The binding site on the gammaproteobacterial ribonuclease E inhibitor RraB posed a mixed chemical problem: a strand edge with backbone groups to pair lay between nonpolar side chains, close to a loop rich in acidic residues. An 80-residue minibinder was varied against this surface. All structures and changes in binding described here were computed predictions rather than experimental observations.

Target sequence: MNIRTFLLGLIIANSYAYGADMRDILGKKITLDSLNEMFQNIKNETSWNISGPMLWGYFFTHHEPQKLEQAAEVLIKQGYKYVDIYLSDKDDPNEPDIYWLHVEKVEIHSPKTLDKRNDELYIFANKYALDSYDGMDVGPVKQ

Starting binder: QEPRYVFRYLRLRVGSARYEVEFRYLYDDDRDQELTVRATREGSDEVIVVTVFAPRDELRRFDSRALAAAIRDALEALLA

Modelled complex:
């Protein structure tokens, strides 16, 4: 086996392993179909121009707030605005603490571009070993 | 409070099974709402739909654990 054949085998094996189950490895569960429904609901339930500039919020969880502080610093450098890191209230004191990171960004999205953004945020959460990326919200740009 | 449209995803355990759950709502700090919640057991294609009463105070924050518990209870009751 020459070096070119070996490198091609490594590329094929890496591509196969990489494509095998990205969704399970990264924990991505929000689908394009769900985002299509979200955009349709917003069009039906609001007067917003959802296809124009909007204020998008993105939410991550972790059991340690210091990990979220580190993630926030990276996201700020990527153009997100930091909003808050906060402890989630709990009714049962025996449940573990859950901390939340809230960042936001003014963006123009379609269902497809938001789906790609969600890919990036699931990859981000995995890379920085955060417990989860749990979704988004959206509203009009603030004055 | 500015209005927000929320899309939340979470995972819940009901008995020995884990469920992937999503729901959406328009929050404008006005009223209690009934939420339509979509749940799928891990490893299944079948989508289960439940309706959950959500007080406005729990809709105010993205992170409501009380709402997650209400969804778990509704799934538990349906799945018997």
């Amino acid at each position: 086996m020459n070096i070119r054949t070996f490198l091609l085998g490594l590329i094929i094996a890496n591509s196969y392993a990489y494509g095998a189950d990205m969704r399970d490895i990264l924990g991505k569960k929000i689908t394009l179909d769900s985002l299509n429904e979200m955009f349709q609901n917003i069009k039906n339930e609001t007067s917003w121009n959802i296809s124009g500039p909007m204020l998008w919020g993105y939410f991550f969880t972790h059991h340690e707030p210091q990990k979220l502080e580190q993630a926030a610093e990276v996201l700020i450098k990527q153009g997100y605005k930091y909003v808050d890191i906060y402890l989630s209230d709990k009714d049962d004191p025996n449940e573990p603490d859950i901390y939340w990171l809230h960042v936001e960004k003014v963006e123009i999205h379609s269902p497809k571009t938001l789906d790609k953004r969600n890919d990036e945020l699931y990859i981000f959460a995995n890379k920085y070993a955060l417990d989860s990326y749990d979704g988004m919200d959206v509203g009009p740009v603030k004055q | 409070q500015e209005p927000r449209y929320v899309f939340r995803y979470l995972r819940l355990r009901v008995g020995s099974a884990r469920y992937e759950v999503e729901f959406r709502y328009l929050y404008d700090d006005d009223r209690d709402q009934e939420l339509t919640v979509r749940a799928t057991r891990e490893g299944s294609d079948e989508v289960i739909v439940v309706t959950v009463f959500a007080p406005r105070d729990e809709l105010r924050r993205f992170d409501s654990r009380a709402l997650a518990a209400a969804i778990r209870d509704a799934l538990e009751a349906l799945l018997a």

The binder's first strand paired with the target through the backbones of Tyr5, Phe7 and Tyr9, which hydrogen-bonded to target Val138, Met136 and Asp134, respectively. Binder Phe62 lay against target Phe59 and Trp100, while binder Arg61, Asp63 and Arg65 met the acidic loop. Each candidate was built from and compared with the template, the best design so far, which was initially this starting binder.

The first candidate combined F62Y, R65Q and A66V, and its predicted affinity was lower. Tyr62 kept the aromatic contacts and hydrogen-bonded to the target backbone at Asp134 and Met136, but Gln65 gave up the salt bridge to target Glu95. Position 66 stayed off the interface, so the lost charge or the added hydroxyl was the likelier cause.

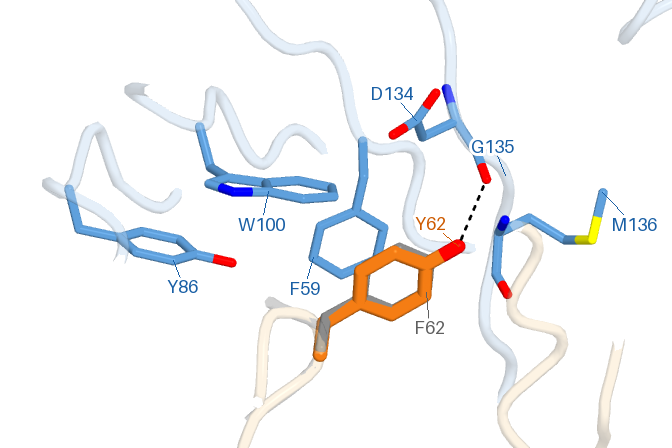
F62Y, with the old side chain in gray, the new one in orange, and target residues including Phe59, Trp100 and Met136 in blue. Here and below, any dashes link polar atoms that lie close in one sampled model; the description keeps to bonds found in a majority of the models.

R65W with A66Y was predicted to diminish binding. Trp65 rested against target Asp89, Lys90 and Asp91, whereas arginine had paired with Glu95 and bonded to the Pro96 backbone. Tyr66 made no lasting contact. A neutral ring probably suited this acidic loop less well than a positive charge.

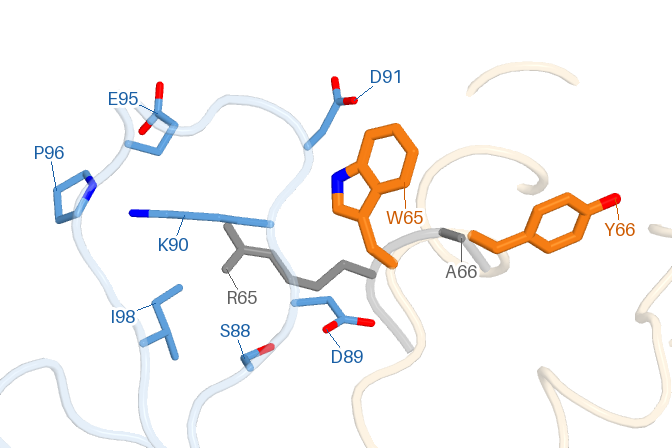
R65W and A66Y beside target Asp89, Lys90, Asp91 and Glu95.

Pairing E22Q with F62Y decreased predicted affinity sharply. Gln22 lost the hydrogen bond to target Ser34, and Tyr62, although bonded to the Asp134 backbone, no longer lay against target Gly135 and Met136. The hydroxyl may have displaced the ring, though the two swaps could not be separated.

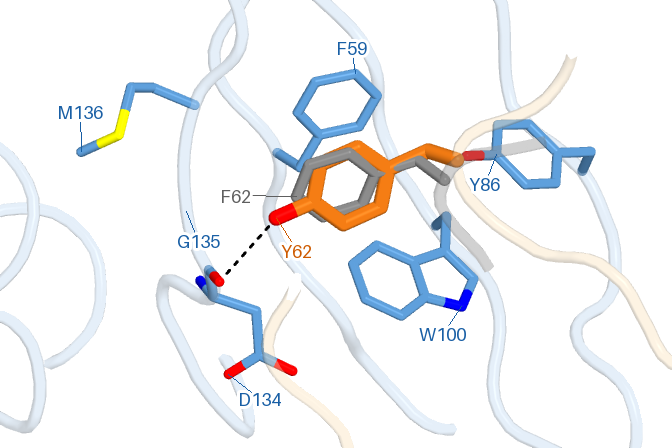
F62Y among target Phe59, Trp100, Asp134 and Met136.

Y5R, Y9H and E20Y together were predicted to be strongly deleterious. The complex could not be modelled reliably, leaving the new contacts unknown. Tyr5 had nestled among target Met38, Ile42 and Trp48, a nonpolar setting that plausibly disfavored a charged replacement.

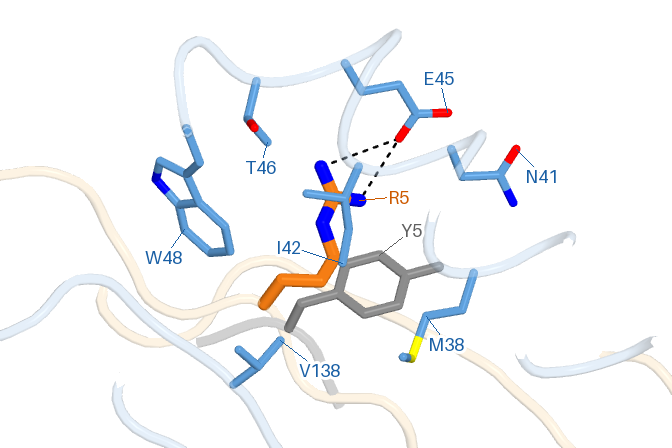
Y5R with target Met38, Asn41, Ile42 and Trp48.

With Y5L, D63F and R65K, predicted affinity was far lower, and the binder's placement was again uncertain. Leucine could not have reproduced the hydrogen bond from the Tyr5 side chain to target Asn41, nor phenylalanine that from Asp63 to target Ser88, so either change may have contributed.

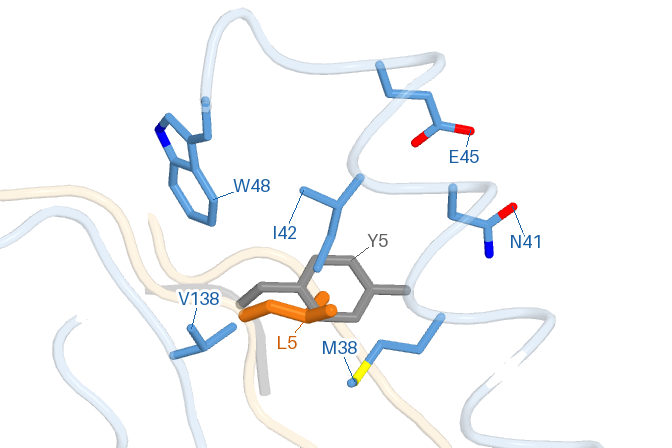
Y5L with target Met38, Asn41, Trp48 and Val138.

The adjacent first-strand swaps F7M, R8W and Y9S lowered predicted affinity. Backbone pairing survived, and Trp8 remained as peripheral as the arginine it replaced. However, Met7 did not reach target Leu35, and binder Glu20 lost its salt bridge to target Lys29, suggesting a looser fit alongside the strand.

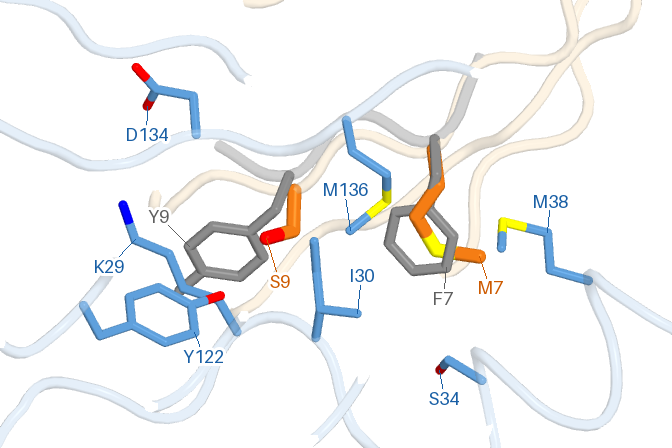
F7M and Y9S near target Lys29, Ile30, Met38 and Met136.

A candidate carrying Y5E, E22K and F62H showed a large decrease in predicted affinity. No dependable arrangement of the complex emerged to explain it. Polar residues had replaced the aromatics facing target Trp48 and Phe59, which may have weakened both nonpolar patches at once.

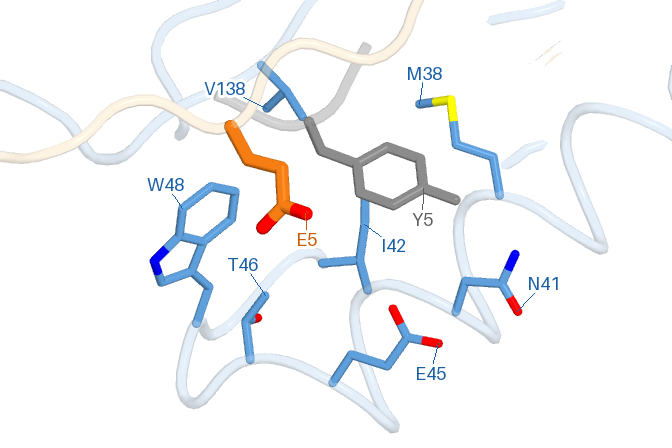
Y5E with target Met38, Ile42 and Trp48.

R24L, R38F and D63E were predicted to diminish binding greatly. Binder Arg24 and Arg38, on the second and third strands, had each formed a salt bridge with target Glu37, and neither replacement could. Glu63 touched target Trp100 but lost the bonds to Ser88. Binder Tyr9 also came unpaired from target Asp134, pointing to widespread disruption.

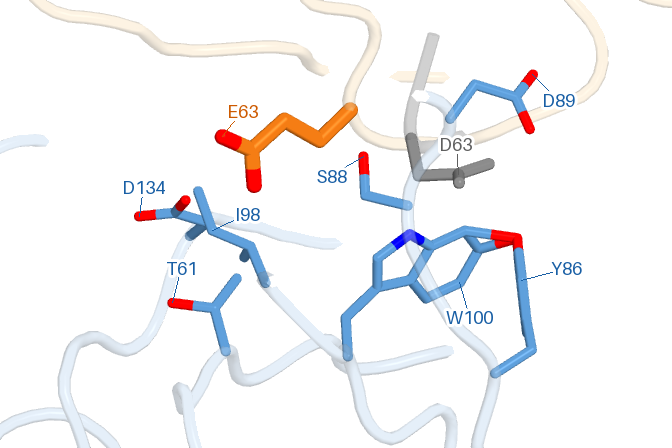
D63E near target Tyr86, Ser88 and Trp100.

Predicted affinity decreased with Y9Q, R61N and R65V. Gln9 preserved strand pairing and added a hydrogen bond to target Tyr122, but the other swaps removed the salt bridges to target Asp89 and Glu95. Valine's new packing against the loop apparently did not compensate.

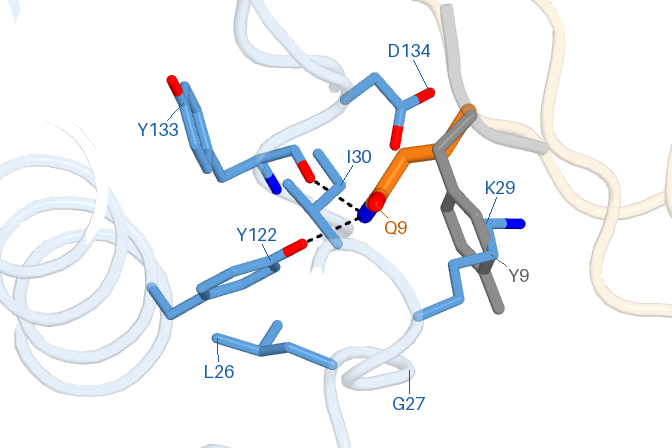
Y9Q beside target Ile30, Tyr122 and Asp134.

The combination of F7M and R38E was predicted to be deleterious. Met7 lost touch with target Ile30 and Leu35, consistent with a flexible chain filling this space less fully than a ring. The charge reversal at binder position 38 also abolished its salt bridge to target Glu37.

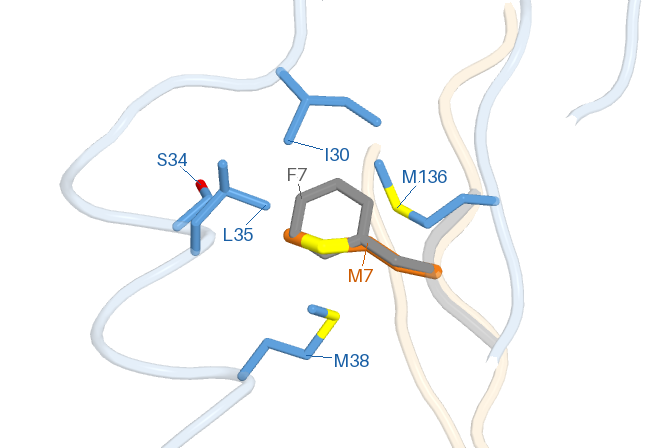
F7M among target Ile30, Leu35, Met38 and Met136.

The combination of Y9L and R24M was predicted to boost binding, and this candidate became the template. Leu9 kept the strand pairing and the contacts with target Lys29 and Ile30, and also leaned on Asp134. Met24 exchanged a salt bridge with target Glu37 for packing against it, while staying on Met38. Binder Arg11 gained a salt bridge to target Asp134. A closer nonpolar fit may have helped, but neither swap was tested alone.

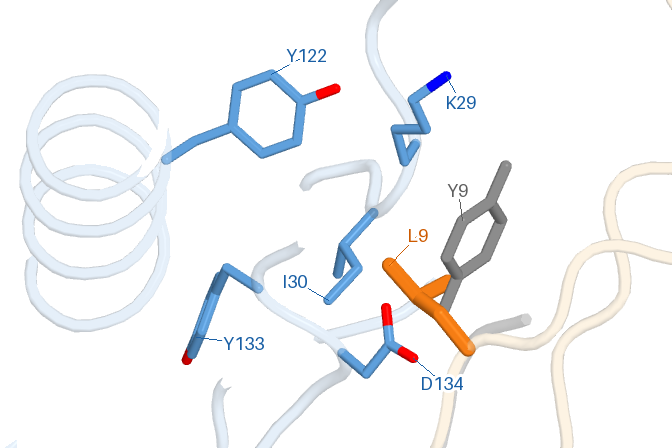
Y9L beside target Lys29, Ile30 and Asp134.

Predicted affinity increased with L9T, S16G and A69R, and all three were carried into the new template. In the binder's second helix, Arg69 formed salt bridges with target Asp91 and Glu95, where alanine had made no stable contact. Thr9 gave up some packing but added a hydrogen bond to the target Asp134 backbone, and loop residue Gly16 stayed clear of the target. Charge complementarity and the extra bond were both plausible contributors.

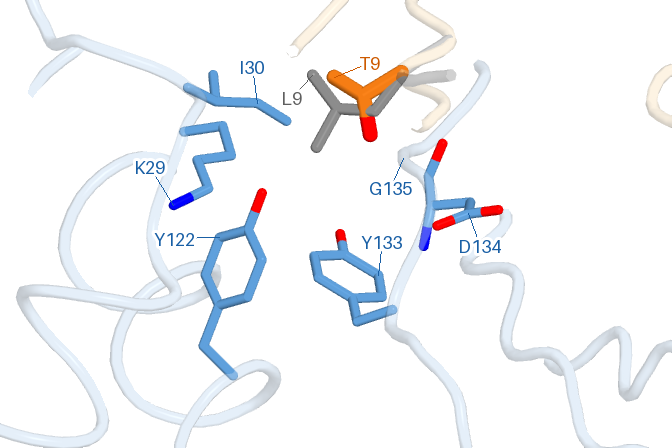
L9T beside target Ile30, Asp134 and Gly135.

Introducing T9N, E20K and L26R made predicted affinity much lower. Asn9 retained strand pairing but lost threonine's additional bond and its contact with target Ile30, while Lys20 shifted from target Lys29 to Thr31. On the second strand, Arg26 only grazed target Glu45, whereas leucine had also covered Thr46 and Trp48. Lost nonpolar contact at both ends of the paired strand may explain the size of the drop.

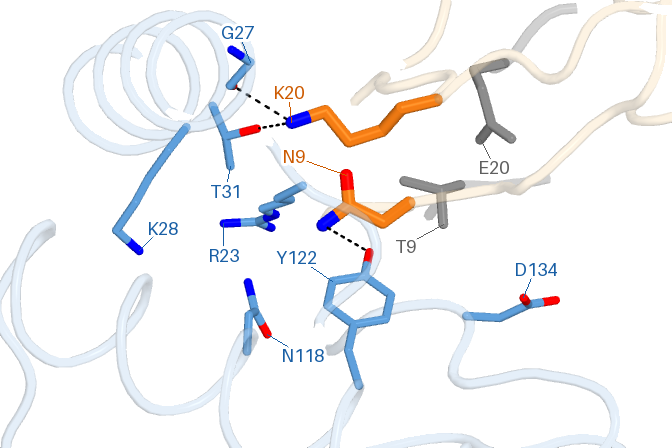
T9N and E20K near target Thr31, Tyr122 and Asp134.

E2D, E22M and D63N decreased predicted affinity. The shorter Asp2 scarcely reached target Lys142, and Met22 touched target Ser34 without hydrogen-bonding to it. Asn63 bonded to target Ser88 and Asp89 but left Tyr86 and Trp100, so its new polar contacts seemed insufficient to offset the combined losses.

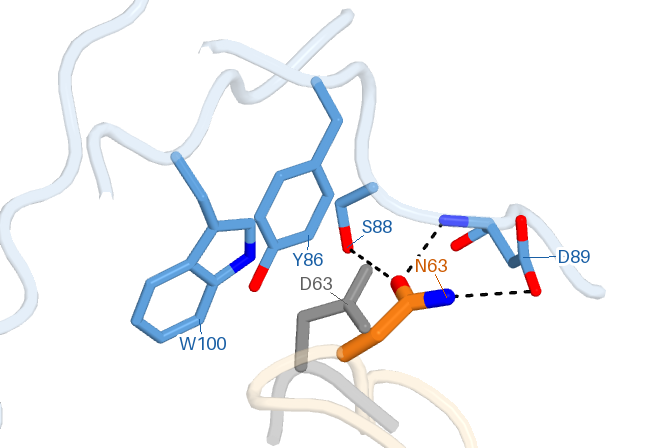
D63N with target Tyr86, Ser88, Asp89 and Trp100.

The swaps R4W, L26H and F62I were predicted to be deleterious. Trp4 still lay along the target strand but lacked arginine's salt bridge to Asp137 and its hydrogen bond to the Leu55 backbone. His26 lost target Glu45 and Trp48, and Ile62 no longer reached target Asp134, Gly135 or Met136. Any of these losses could have mattered.

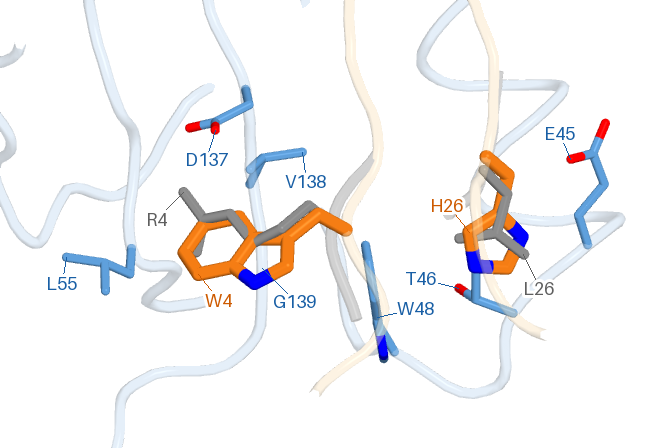
R4W and L26H near target Thr46, Trp48, Leu55 and Asp137.

For E2Q, L26F and F62P, predicted affinity was lower than the template's. Gln2 stayed against target Lys142, and Phe26 against Thr46 and Trp48. Pro62 retained target Phe59 and Trp100 but not the neighboring stretch from Asp134 to Met136, which suggested that it was too small to span the patch.

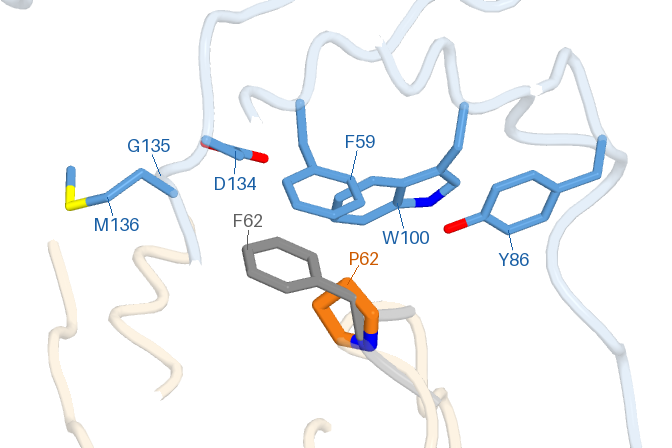
F62P among target Phe59, Trp100 and Met136.

F7L, M24F and F62V were predicted to diminish binding. Phe24 added contact with target Ser34, but Leu7 lost side-chain contact with Ser34, Leu35 and Met136, and Val62 reached only target Phe59 and Trp100. Smaller aliphatic residues probably underfilled the spaces that the phenylalanines had occupied.

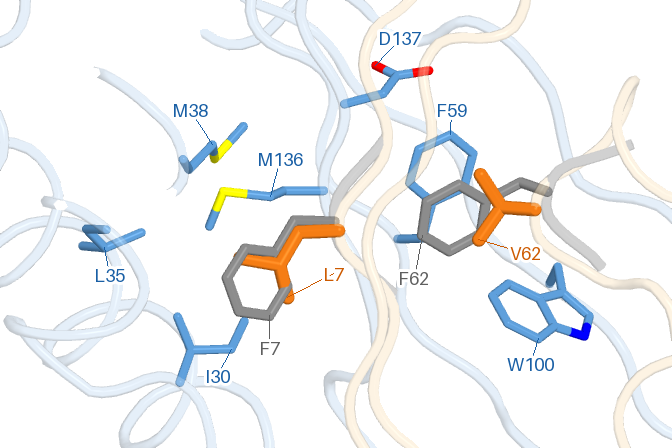
F7L and F62V with target Ile30, Met38, Phe59 and Trp100.

Predicted affinity also decreased with F7V, F62Y and D63E. Val7 kept its backbone pairing but lost target Ser34 and Leu35. Tyr62 met only target Phe59, and Glu63 merely brushed Asp89 instead of bonding to Ser88. Even these modest extensions at binder positions 62 and 63 appeared hard to accommodate.

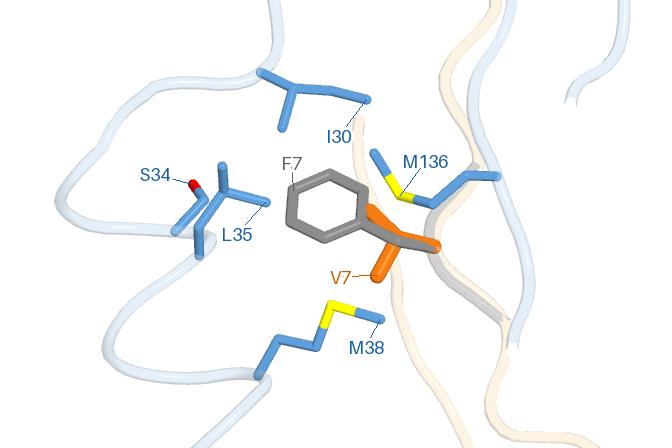
F7V among target Ile30, Ser34, Leu35 and Met38.

R8A, R11M and R69H were predicted to be neutral, and the template was retained. Binder Arg8 and Arg11 had been marginal to this template's interface, and Met11 now rested on target Lys29. His69 touched target Asp91 without forming salt bridges. Gains elsewhere, including a hydrogen bond from binder Thr9 to target Asp134, may have balanced that loss, or the salt bridges may have contributed little.

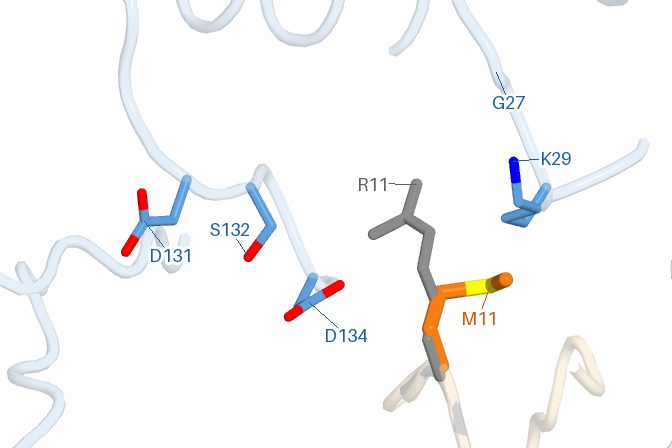
R11M near target Gly27, Lys29 and Asp134.

The best design overall carried Y9T, S16G, R24M and A69R relative to the starting binder, with higher predicted affinity and a confidently modelled interface.

Final binder: QEPRYVFRTLRLRVGGARYEVEFMYLYDDDRDQELTVRATREGSDEVIVVTVFAPRDELRRFDSRALARAIRDALEALLA

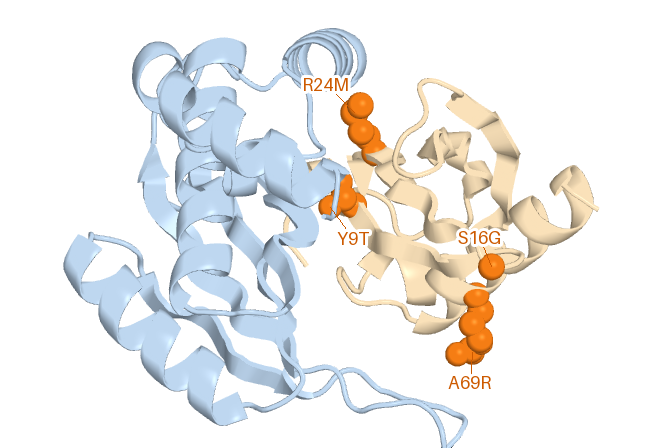
The final complex, with the target in pale blue, the binder in pale orange and side chains that differ from the start as orange spheres.

Taken together, the predictions favored a binder strand paired with target Asp134, Met136 and Val138. Along that strand they favored Arg4 for target Asp137, Tyr5 for the patch around target Asn41 and Trp48, and Phe7 for target Ile30, Leu35 and Met38. Position 9 accepted leucine or threonine, both of which kept contact with target Ile30. On the neighboring binder strands, the preferred pattern was nonpolar Met24 and Leu26, a hydrogen-bonding Glu22, and Arg38 opposite target Glu37. Across the site, the predictions favored Phe62 spanning target Phe59, Trp100 and Met136, a short Asp63 bonded to target Ser88, and arginine facing the acidic loop at binder position 65 and, less certainly, 69.

Because swaps always came in groups, these preferences remained inferences. The changes to avoid, on the predicted evidence, were replacing the aromatics at binder positions 5, 7 and 62 (even with tyrosine at 62), lengthening Asp63, putting polar residues at 26, and removing the arginines at 4, 38 and 65 that paired with the target's acidic side chains.